Q: The target is a SAM domain-containing protein from Pleocyemata.

Target sequence, possibly one domain of the protein: MWQTAPVVDWTKEQVSQWLVVQGLEGCVAKFQDMAITGPRLLNLDARDLKNLGLPTDDKNKIKRKVKELRLAVEKERKQIEKEKKGREKLQKKAEKLAEKAERKKK

Starting minibinder sequence: SARALMDALIKKAEKRAKELKKEASPELLEDVEEFERVIKAFKIVSKSLSEEELKKQIKEFKETRARFERRLYELAQ

The predicted pose of the binder on its target:
């Protein structure tokens, strides 16, 4: 919500900020050591989780929060596409009205 | 210095958030609490940053504050 960039553009510092917001500040050092950025966070796999070496409770919370993050990213993508189609429809309508007005101007 | 400026910005934001919580409606309170978590995130992450990285963090934090204050203004309309 308060991040200024899309998740796919997050630096490791922005991933660290996200961890703190989720109540996972104890994980920051390990995520930074592996230089985990937004794209890698979204595609976090079992090998990454193993290499992070986190307590089971933290690992489970990360899995849940990453799942939530993926859903939010997909929801935002769908909303952007819906708004884009709406703007395209309005733009085409405006173009048609302008063309009609121009043809009447003789 | 960038560290001194960042520390001052965080202190100011913490004070602002505390004041807002005293009078917050339920929907405003949710936004203020999220902003408090964001302030904490910047505070923690900034501790390990170089001078140059801090300059980037300061810019990002100022933008984040501006977005929060804009949202408060919109809710007041």
């Amino acid at each position: 919500m308060w991040q200024t960039a899309p998740v796919v553009d997050w630096t490791k510092e922005q991933v660290s900020q996200w961890l703190v917001v989720q109540g996972l500040e104890g994980c920051v050092a390990k995520f930074q050591d592996m230089a985990i950025t937004g794209p890698r966070l979204l595609n976090l796999d079992a090998r990454d989780l193993k290499n992070l070496g986190l307590p089971t409770d933290d690992k489970n919370k990360i899995k849940r929060k990453v799942k939530e993050l993926r859903l939010a990213v997909e929801k935002e993508r769908k909303q952007i596409e819906k708004e884009k189609k709406g703007r395209e429809k309005l733009q085409k309508k405006a173009e048609k009205l302008a063309e009609k007005a121009e043809r009447k101007k003789k | 210095s960038a560290r001194a400026l960042m520390d001052a910005l965080i202190k100011k934001a913490e004070k602002r958030a505390k004041e807002l919580k005293k009078e917050a409606s339920p929907e405003l309170l949710e936004d203020v609490e999220e902003f408090e978590r964001v302030i904490k995130a910047f505070k923690i992450v900034s501790k390990s940053l170089s001078e140059e990285e801090l300059k980037k963090q300061i810019k990002e934090f100022k933008e984040t504050r501006a977005r929060f204050e804009r949202r408060l203004y919109e809710l007041a309309q």

A: All the structures and effects on binding described here are computed predictions, not measurements.

Q: What happens when the binder's arginine 37, in helix 2, goes to glutamate?

A: It ranks far worse than the starting design. Arg37 rests against the target's Val21, and with glutamate the model finds no reliable placement for the binder. The shorter, negative side chain probably covers valine less well than arginine's long stem, although length and charge cannot be separated here.

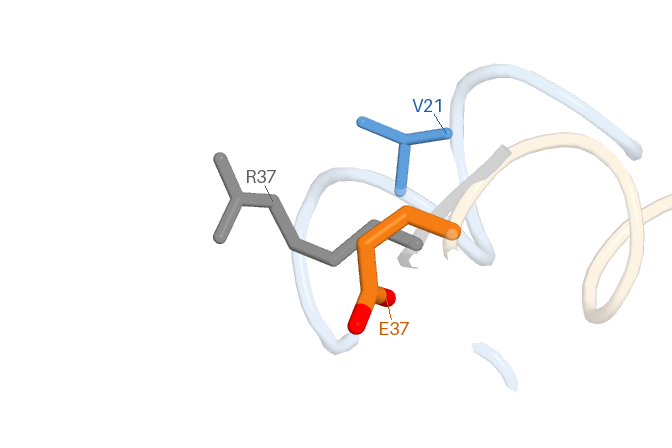
Arginine 37 to glutamate near the target's Val21, with the old side chain gray, the new one orange and target residues blue. Here and below, any dashes link polar atoms that lie close in one sampled model; some don't hold up in repeat predictions, and the text doesn't count them.

Q: How about valine 38 to leucine, on the same helix?

A: That scores below the starting design. Val38 lies against the target's Trp2, while the leucine variant has no convincing bound arrangement. Both residues are hydrophobic, so size or shape is the likely difficulty.

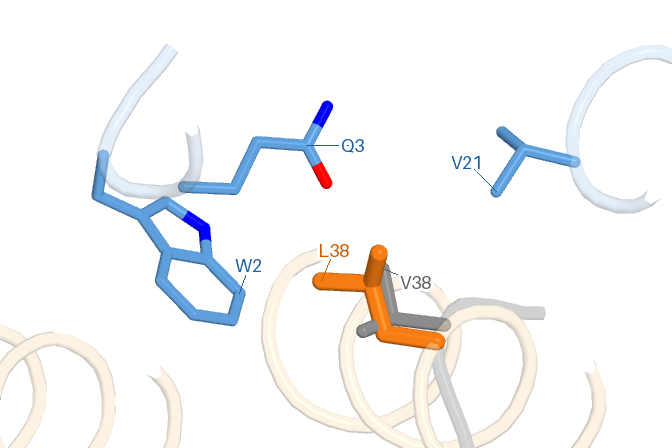
Valine 38 to leucine, with the target's Trp2, Gln3 and Val21.

Q: And leucine 28 to alanine, earlier in helix 2?

A: This ranks better and becomes the running best, so Ala28 is carried forward. Neither side chain has a consistent contact with the target. Elsewhere, the binder's Phe42 picks up the target's Trp2, while its Glu34 and Arg71 lose their packing against that ring, and Glu34 also loses its hydrogen bond to it. The helices may settle differently, but the contacts do not directly explain the gain.

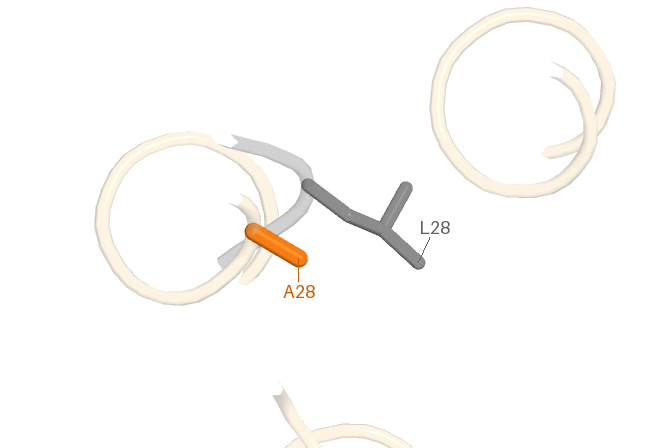
Leucine 28 to alanine, with no target residue near enough to be drawn.

Q: What does phenylalanine 68 to tryptophan do in helix 3?

A: It is expected to hurt. Phe68 touches the target's Trp2, but its replacement keeps no regular contact with the target. The larger double ring may be unable to sit in the same space, so its extra surface goes unused.

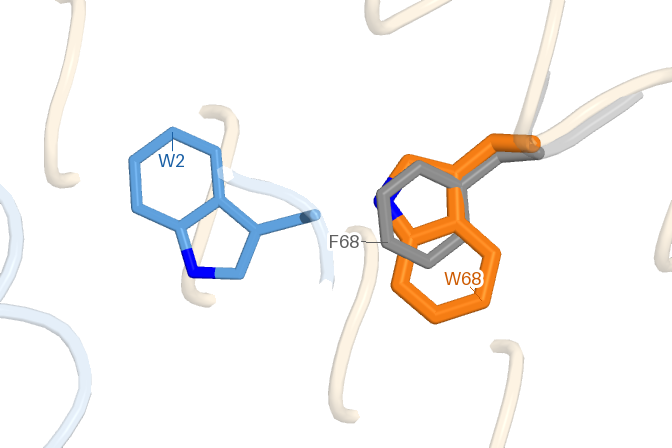
Phenylalanine 68 to tryptophan, shown with the target's Trp2.

Q: Back in helix 2, how does valine 45 to arginine fare?

A: It scores far below the running best. Val45 nestles among Glu13, Ser16 and Gln17 on a target helix, and with arginine the binder's placement becomes uncertain. A positive charge near Glu13 might seem attractive, but this spot probably has too little room for so long a side chain.

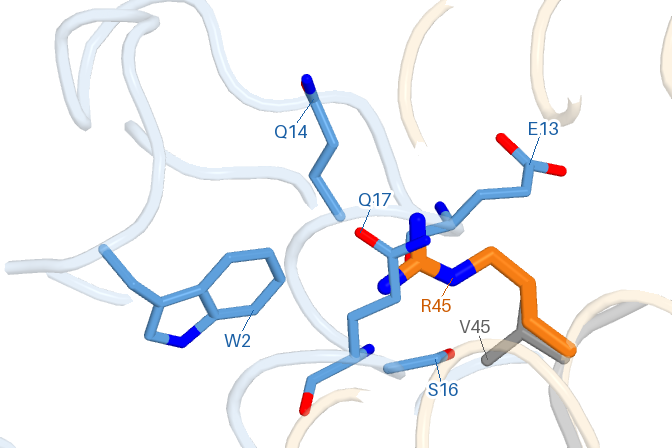
Valine 45 to arginine, laid onto the earlier design's pose, with the target's Trp2, Glu13, Gln14, Ser16 and Gln17.

Q: What about phenylalanine 42 to alanine, also in helix 2?

A: The variant ranks far worse. In the running best, Phe42 reaches both Trp2 in a target loop and Gln17 in a target helix. Alanine gives no dependable complex, presumably because removing the ring leaves a gap between those residues.

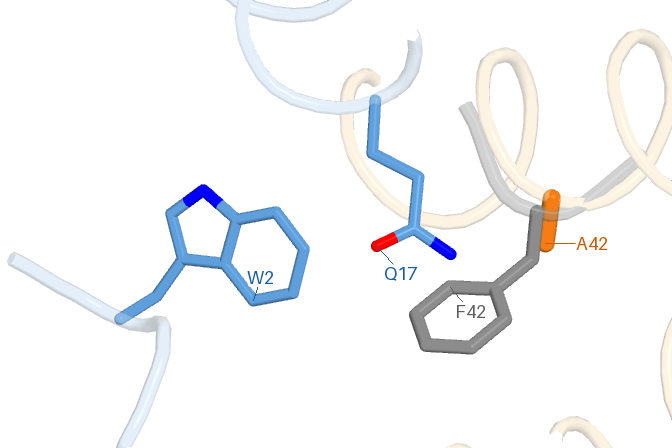
Phenylalanine 42 to alanine, overlaid on the earlier design's pose beside the target's Trp2 and Gln17.

Q: And phenylalanine 42 to histidine?

A: This also scores far below the running best. The packing against the target's Trp2 and Gln17 again gives way to an uncertain arrangement. Histidine keeps a ring but is smaller and more polar, so the two trials together suggest that this position needs hydrophobic bulk.

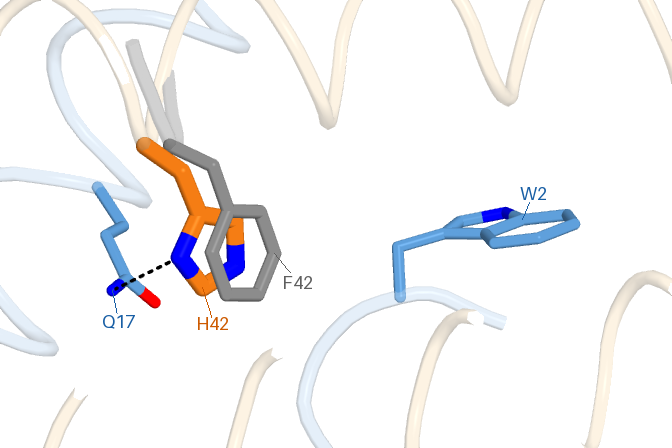
Phenylalanine 42 to histidine, with the target's Trp2 and Gln17.

Q: How does lysine 40 to phenylalanine compare, on that same helix?

A: It ranks worse. Lys40 does two jobs, lying against the target's Val20 and forming a salt bridge with its Glu25. Phenylalanine keeps only the Val20 contact. The binder's Glu60 gains packing against the target's Gln14, and its Arg67 gains a hydrogen bond to the backbone of Gln3, but these apparently do not make up for the lost charge pair.

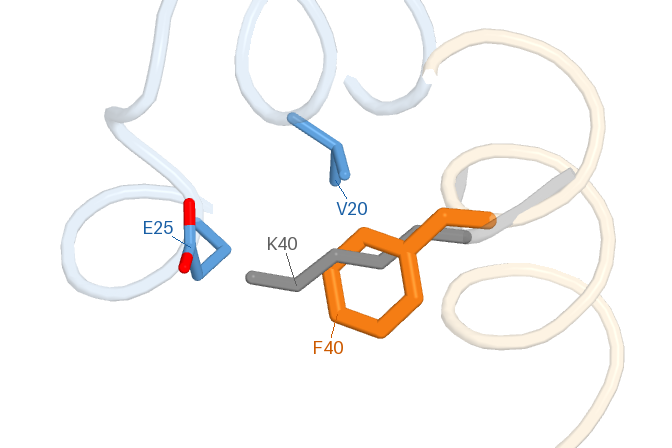
Lysine 40 to phenylalanine, with the target's Val20 and Glu25.

Q: Next door, what comes of alanine 41 to histidine?

A: That substitution is expected to hurt a great deal. Ala41 sits against the target's Gln17 and Val20, and the histidine variant cannot be placed with confidence. Alanine's single methyl group lets helices approach closely, and a ring probably holds them apart.

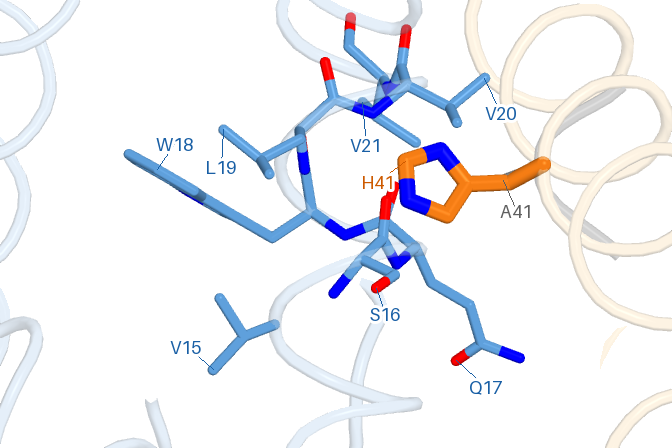
Alanine 41 to histidine, laid onto the earlier design's pose, with target residues Val15 through Val21.

Q: What about valine 38 to isoleucine?

A: It ranks far worse than the running best. Ile38 still touches the target's Trp2, as valine does, while the binder's Glu34 gains contact with that ring and Phe42 loses it. Those shifts hardly explain so large a drop. Since leucine also fares poorly, the likeliest reading is that even one extra carbon disturbs the fit.

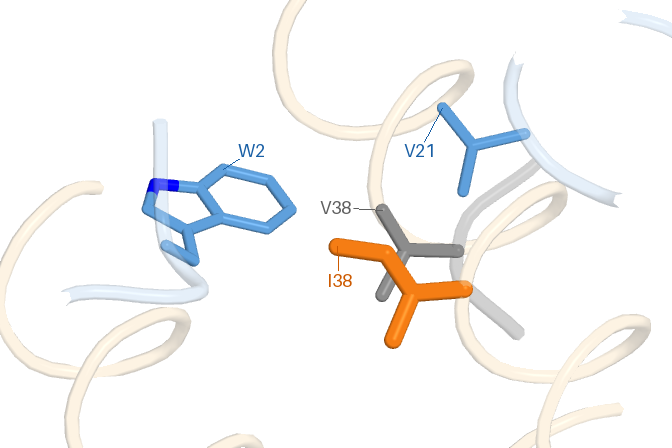
Valine 38 to isoleucine, with the target's Trp2 and Val21.

Q: One helical turn earlier, what does glutamate 34 to lysine do?

A: It ranks about the same, so the running best keeps glutamate. Either side chain only grazes the target's Trp2, which suggests that charge matters little at this position.

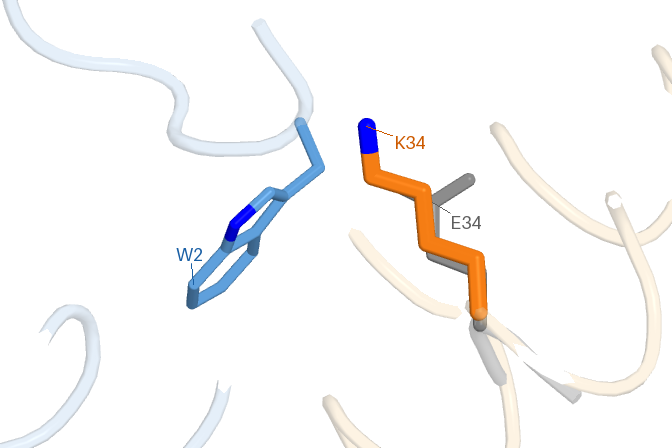
Glutamate 34 to lysine, beside the target's Trp2.

Q: And glutamate 53 to lysine, in helix 3?

A: This scores above the running best and replaces it, adding Lys53 to Ala28. Glu53 puts a negative charge close to the target's Glu13, whereas lysine forms a salt bridge with it. The binder's Leu49 also comes to rest against Glu13. Lys53 does lie near the target's positive Lys12, but turning repulsion from Glu13 into attraction seems to outweigh that cost.

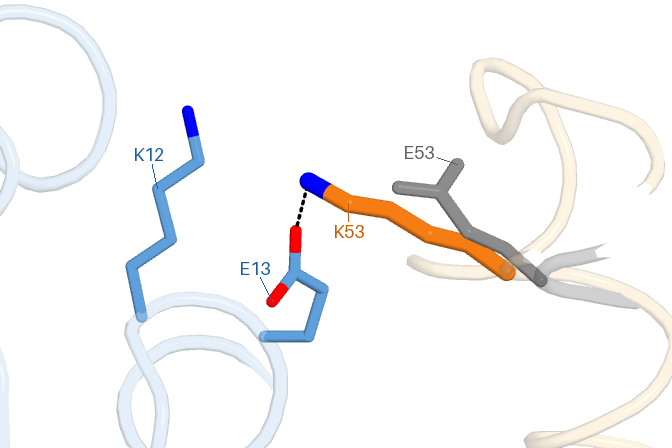
Glutamate 53 to lysine, with the target's Lys12 and Glu13.

Q: Further along helix 3, how does threonine 64 to isoleucine do?

A: It is expected to help, and Ile64 joins Ala28 and Lys53 in the running best. Threonine touches the target's Trp2, while isoleucine reaches both Trp2 and Thr4. It keeps threonine's branched shape but offers more hydrocarbon, which plausibly covers this loop better. The binder's Glu63 also meets Thr4, and its Arg67 hydrogen bonds to the backbone of the target's Gln3. In exchange, the binder's Phe42 leaves Trp2, and its Gln57 loses a hydrogen bond to the target's Gln17.

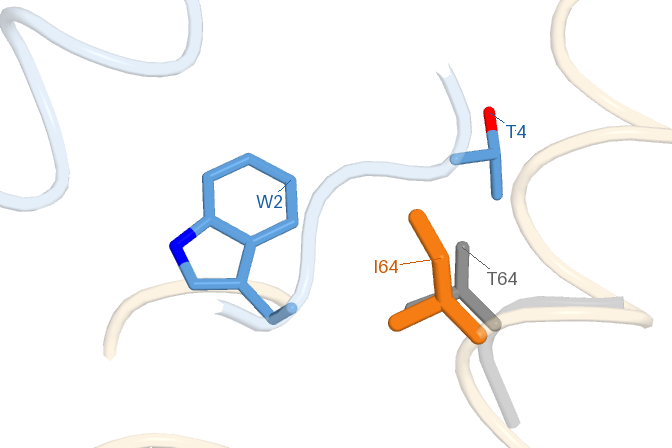
Threonine 64 to isoleucine, with the target's Trp2 and Thr4.

Q: What is the result of alanine 41 to tryptophan?

A: It scores far below the running best. Where alanine fits against the target's Gln17 and Val20, tryptophan yields no trustworthy arrangement. As with histidine, crowding is the probable cause, and a more hydrophobic ring does not relieve it.

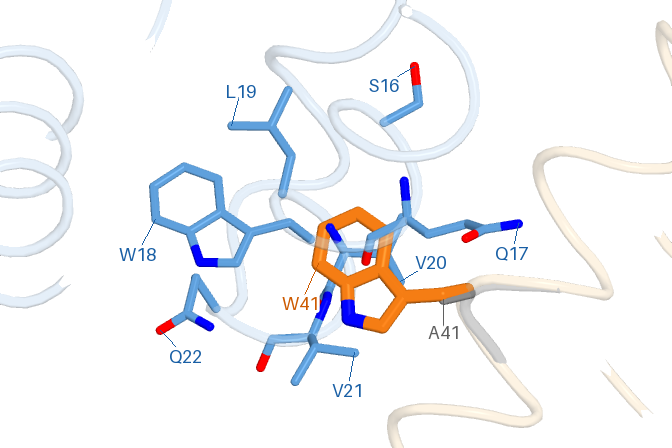
Alanine 41 to tryptophan, overlaid on the earlier design's pose, with target residues Ser16 through Gln22.

Q: How about glutamate 60 to leucine, in helix 3?

A: That ranks far worse. Glu60 touches the target's Thr4 and hydrogen bonds to its Gln14, and leucine retains only the Thr4 contact. The binder's Lys53 stops packing against the target's Glu13, and its Glu63 leaves Thr4. Although Lys53 is no longer near the target's Lys12 and the binder's Gln57 regains its bond to Gln17, neither seems to compensate. A polar partner for Gln14 appears important.

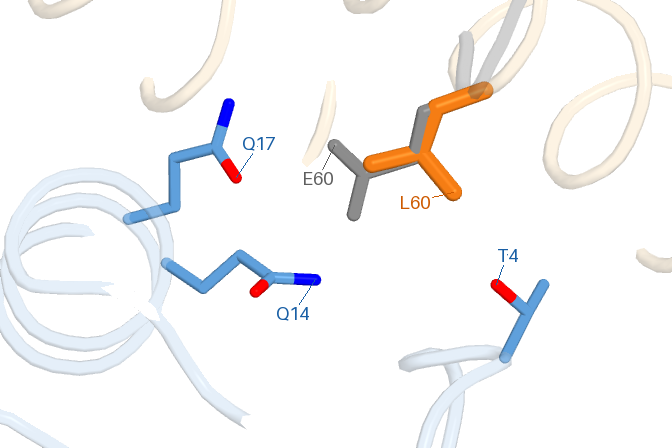
Glutamate 60 to leucine, with the target's Thr4, Gln14 and Gln17.

Q: In the loop between helices 2 and 3, what about leucine 49 to proline?

A: It is expected to hurt badly. Leu49 leans on the target's Glu13, and with proline the model has no clear position for the binder. Proline removes leucine's reach and restricts the backbone, so the cause could be lost packing, a distorted loop or both.

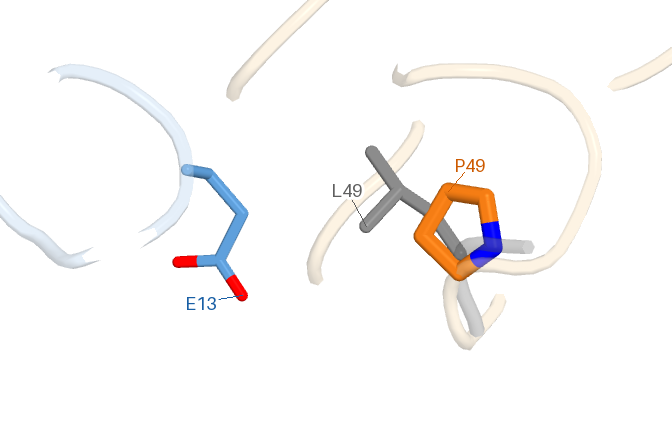
Leucine 49 to proline, laid onto the earlier design's pose near the target's Glu13.

Q: And glutamate 34 to leucine, in helix 2?

A: The ranking is essentially unchanged, and the substitution is not kept. In the running best, Glu34 again lies against the target's Trp2, and leucine does likewise. The binder's Arg37 gains a hydrogen bond to the backbone of the target's Val21, with no evident benefit. Position 34 seems to accept negative, positive and hydrophobic side chains alike.

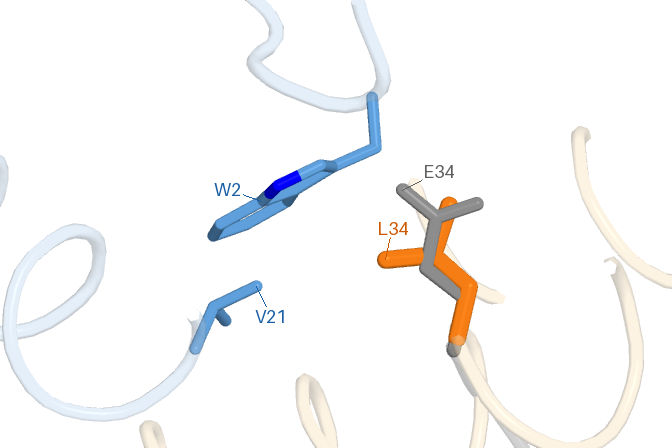
Glutamate 34 to leucine, with the target's Trp2 and Val21.

Q: Which design ranks best overall?

A: The one combining leucine 28 to alanine, glutamate 53 to lysine and threonine 64 to isoleucine. It ranks far better than the starting design, and its interface is predicted with confidence.

Its sequence: SARALMDALIKKAEKRAKELKKEASPEALEDVEEFERVIKAFKIVSKSLSEEKLKKQIKEFKEIRARFERRLYELAQ

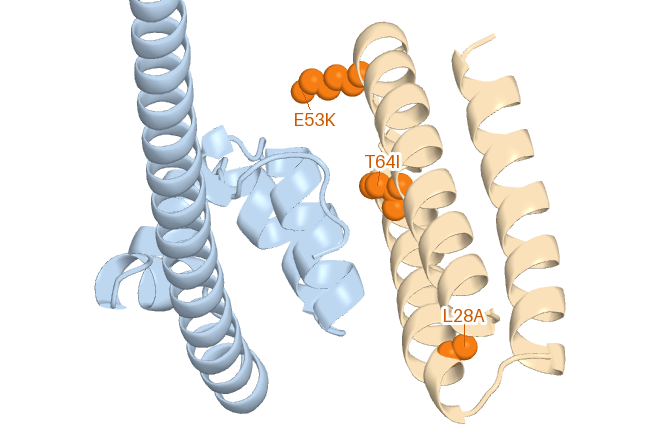
The whole final complex, with the target pale blue, the binder pale orange and the side chains that differ from the start as orange spheres.

Q: So what does this target want from a binder?

A: Along the target helix that carries Glu13 to Val21, the predictions favor close packing by the binder's helix 2. That means a tiny side chain at 41, a compact one at 45, a hydrophobic ring at 42 and arginine over glutamate at 37. Ile44 also touches the target's Val20, though no trial tests it. Around the target's Trp2 and Thr4, they favor hydrophobic side chains of the right size: the binder's Val38, Ile64 and Phe68.

They also favor matched polar partners, with the binder's Lys40 facing the target's Glu25, Lys53 facing Glu13, and Glu60 hydrogen bonding to Gln14. Leucine suits the binder's loop at 49, alanine is preferred to leucine at 28 for unclear reasons, and position 34 is tolerant.

The changes predicted to weaken binding, and so best avoided, are added bulk at 38, 41, 45 or 68, a smaller or more polar residue at 42, glutamate at 37, proline at 49, and hydrophobic replacements that give up the polar contacts at 40 or 60.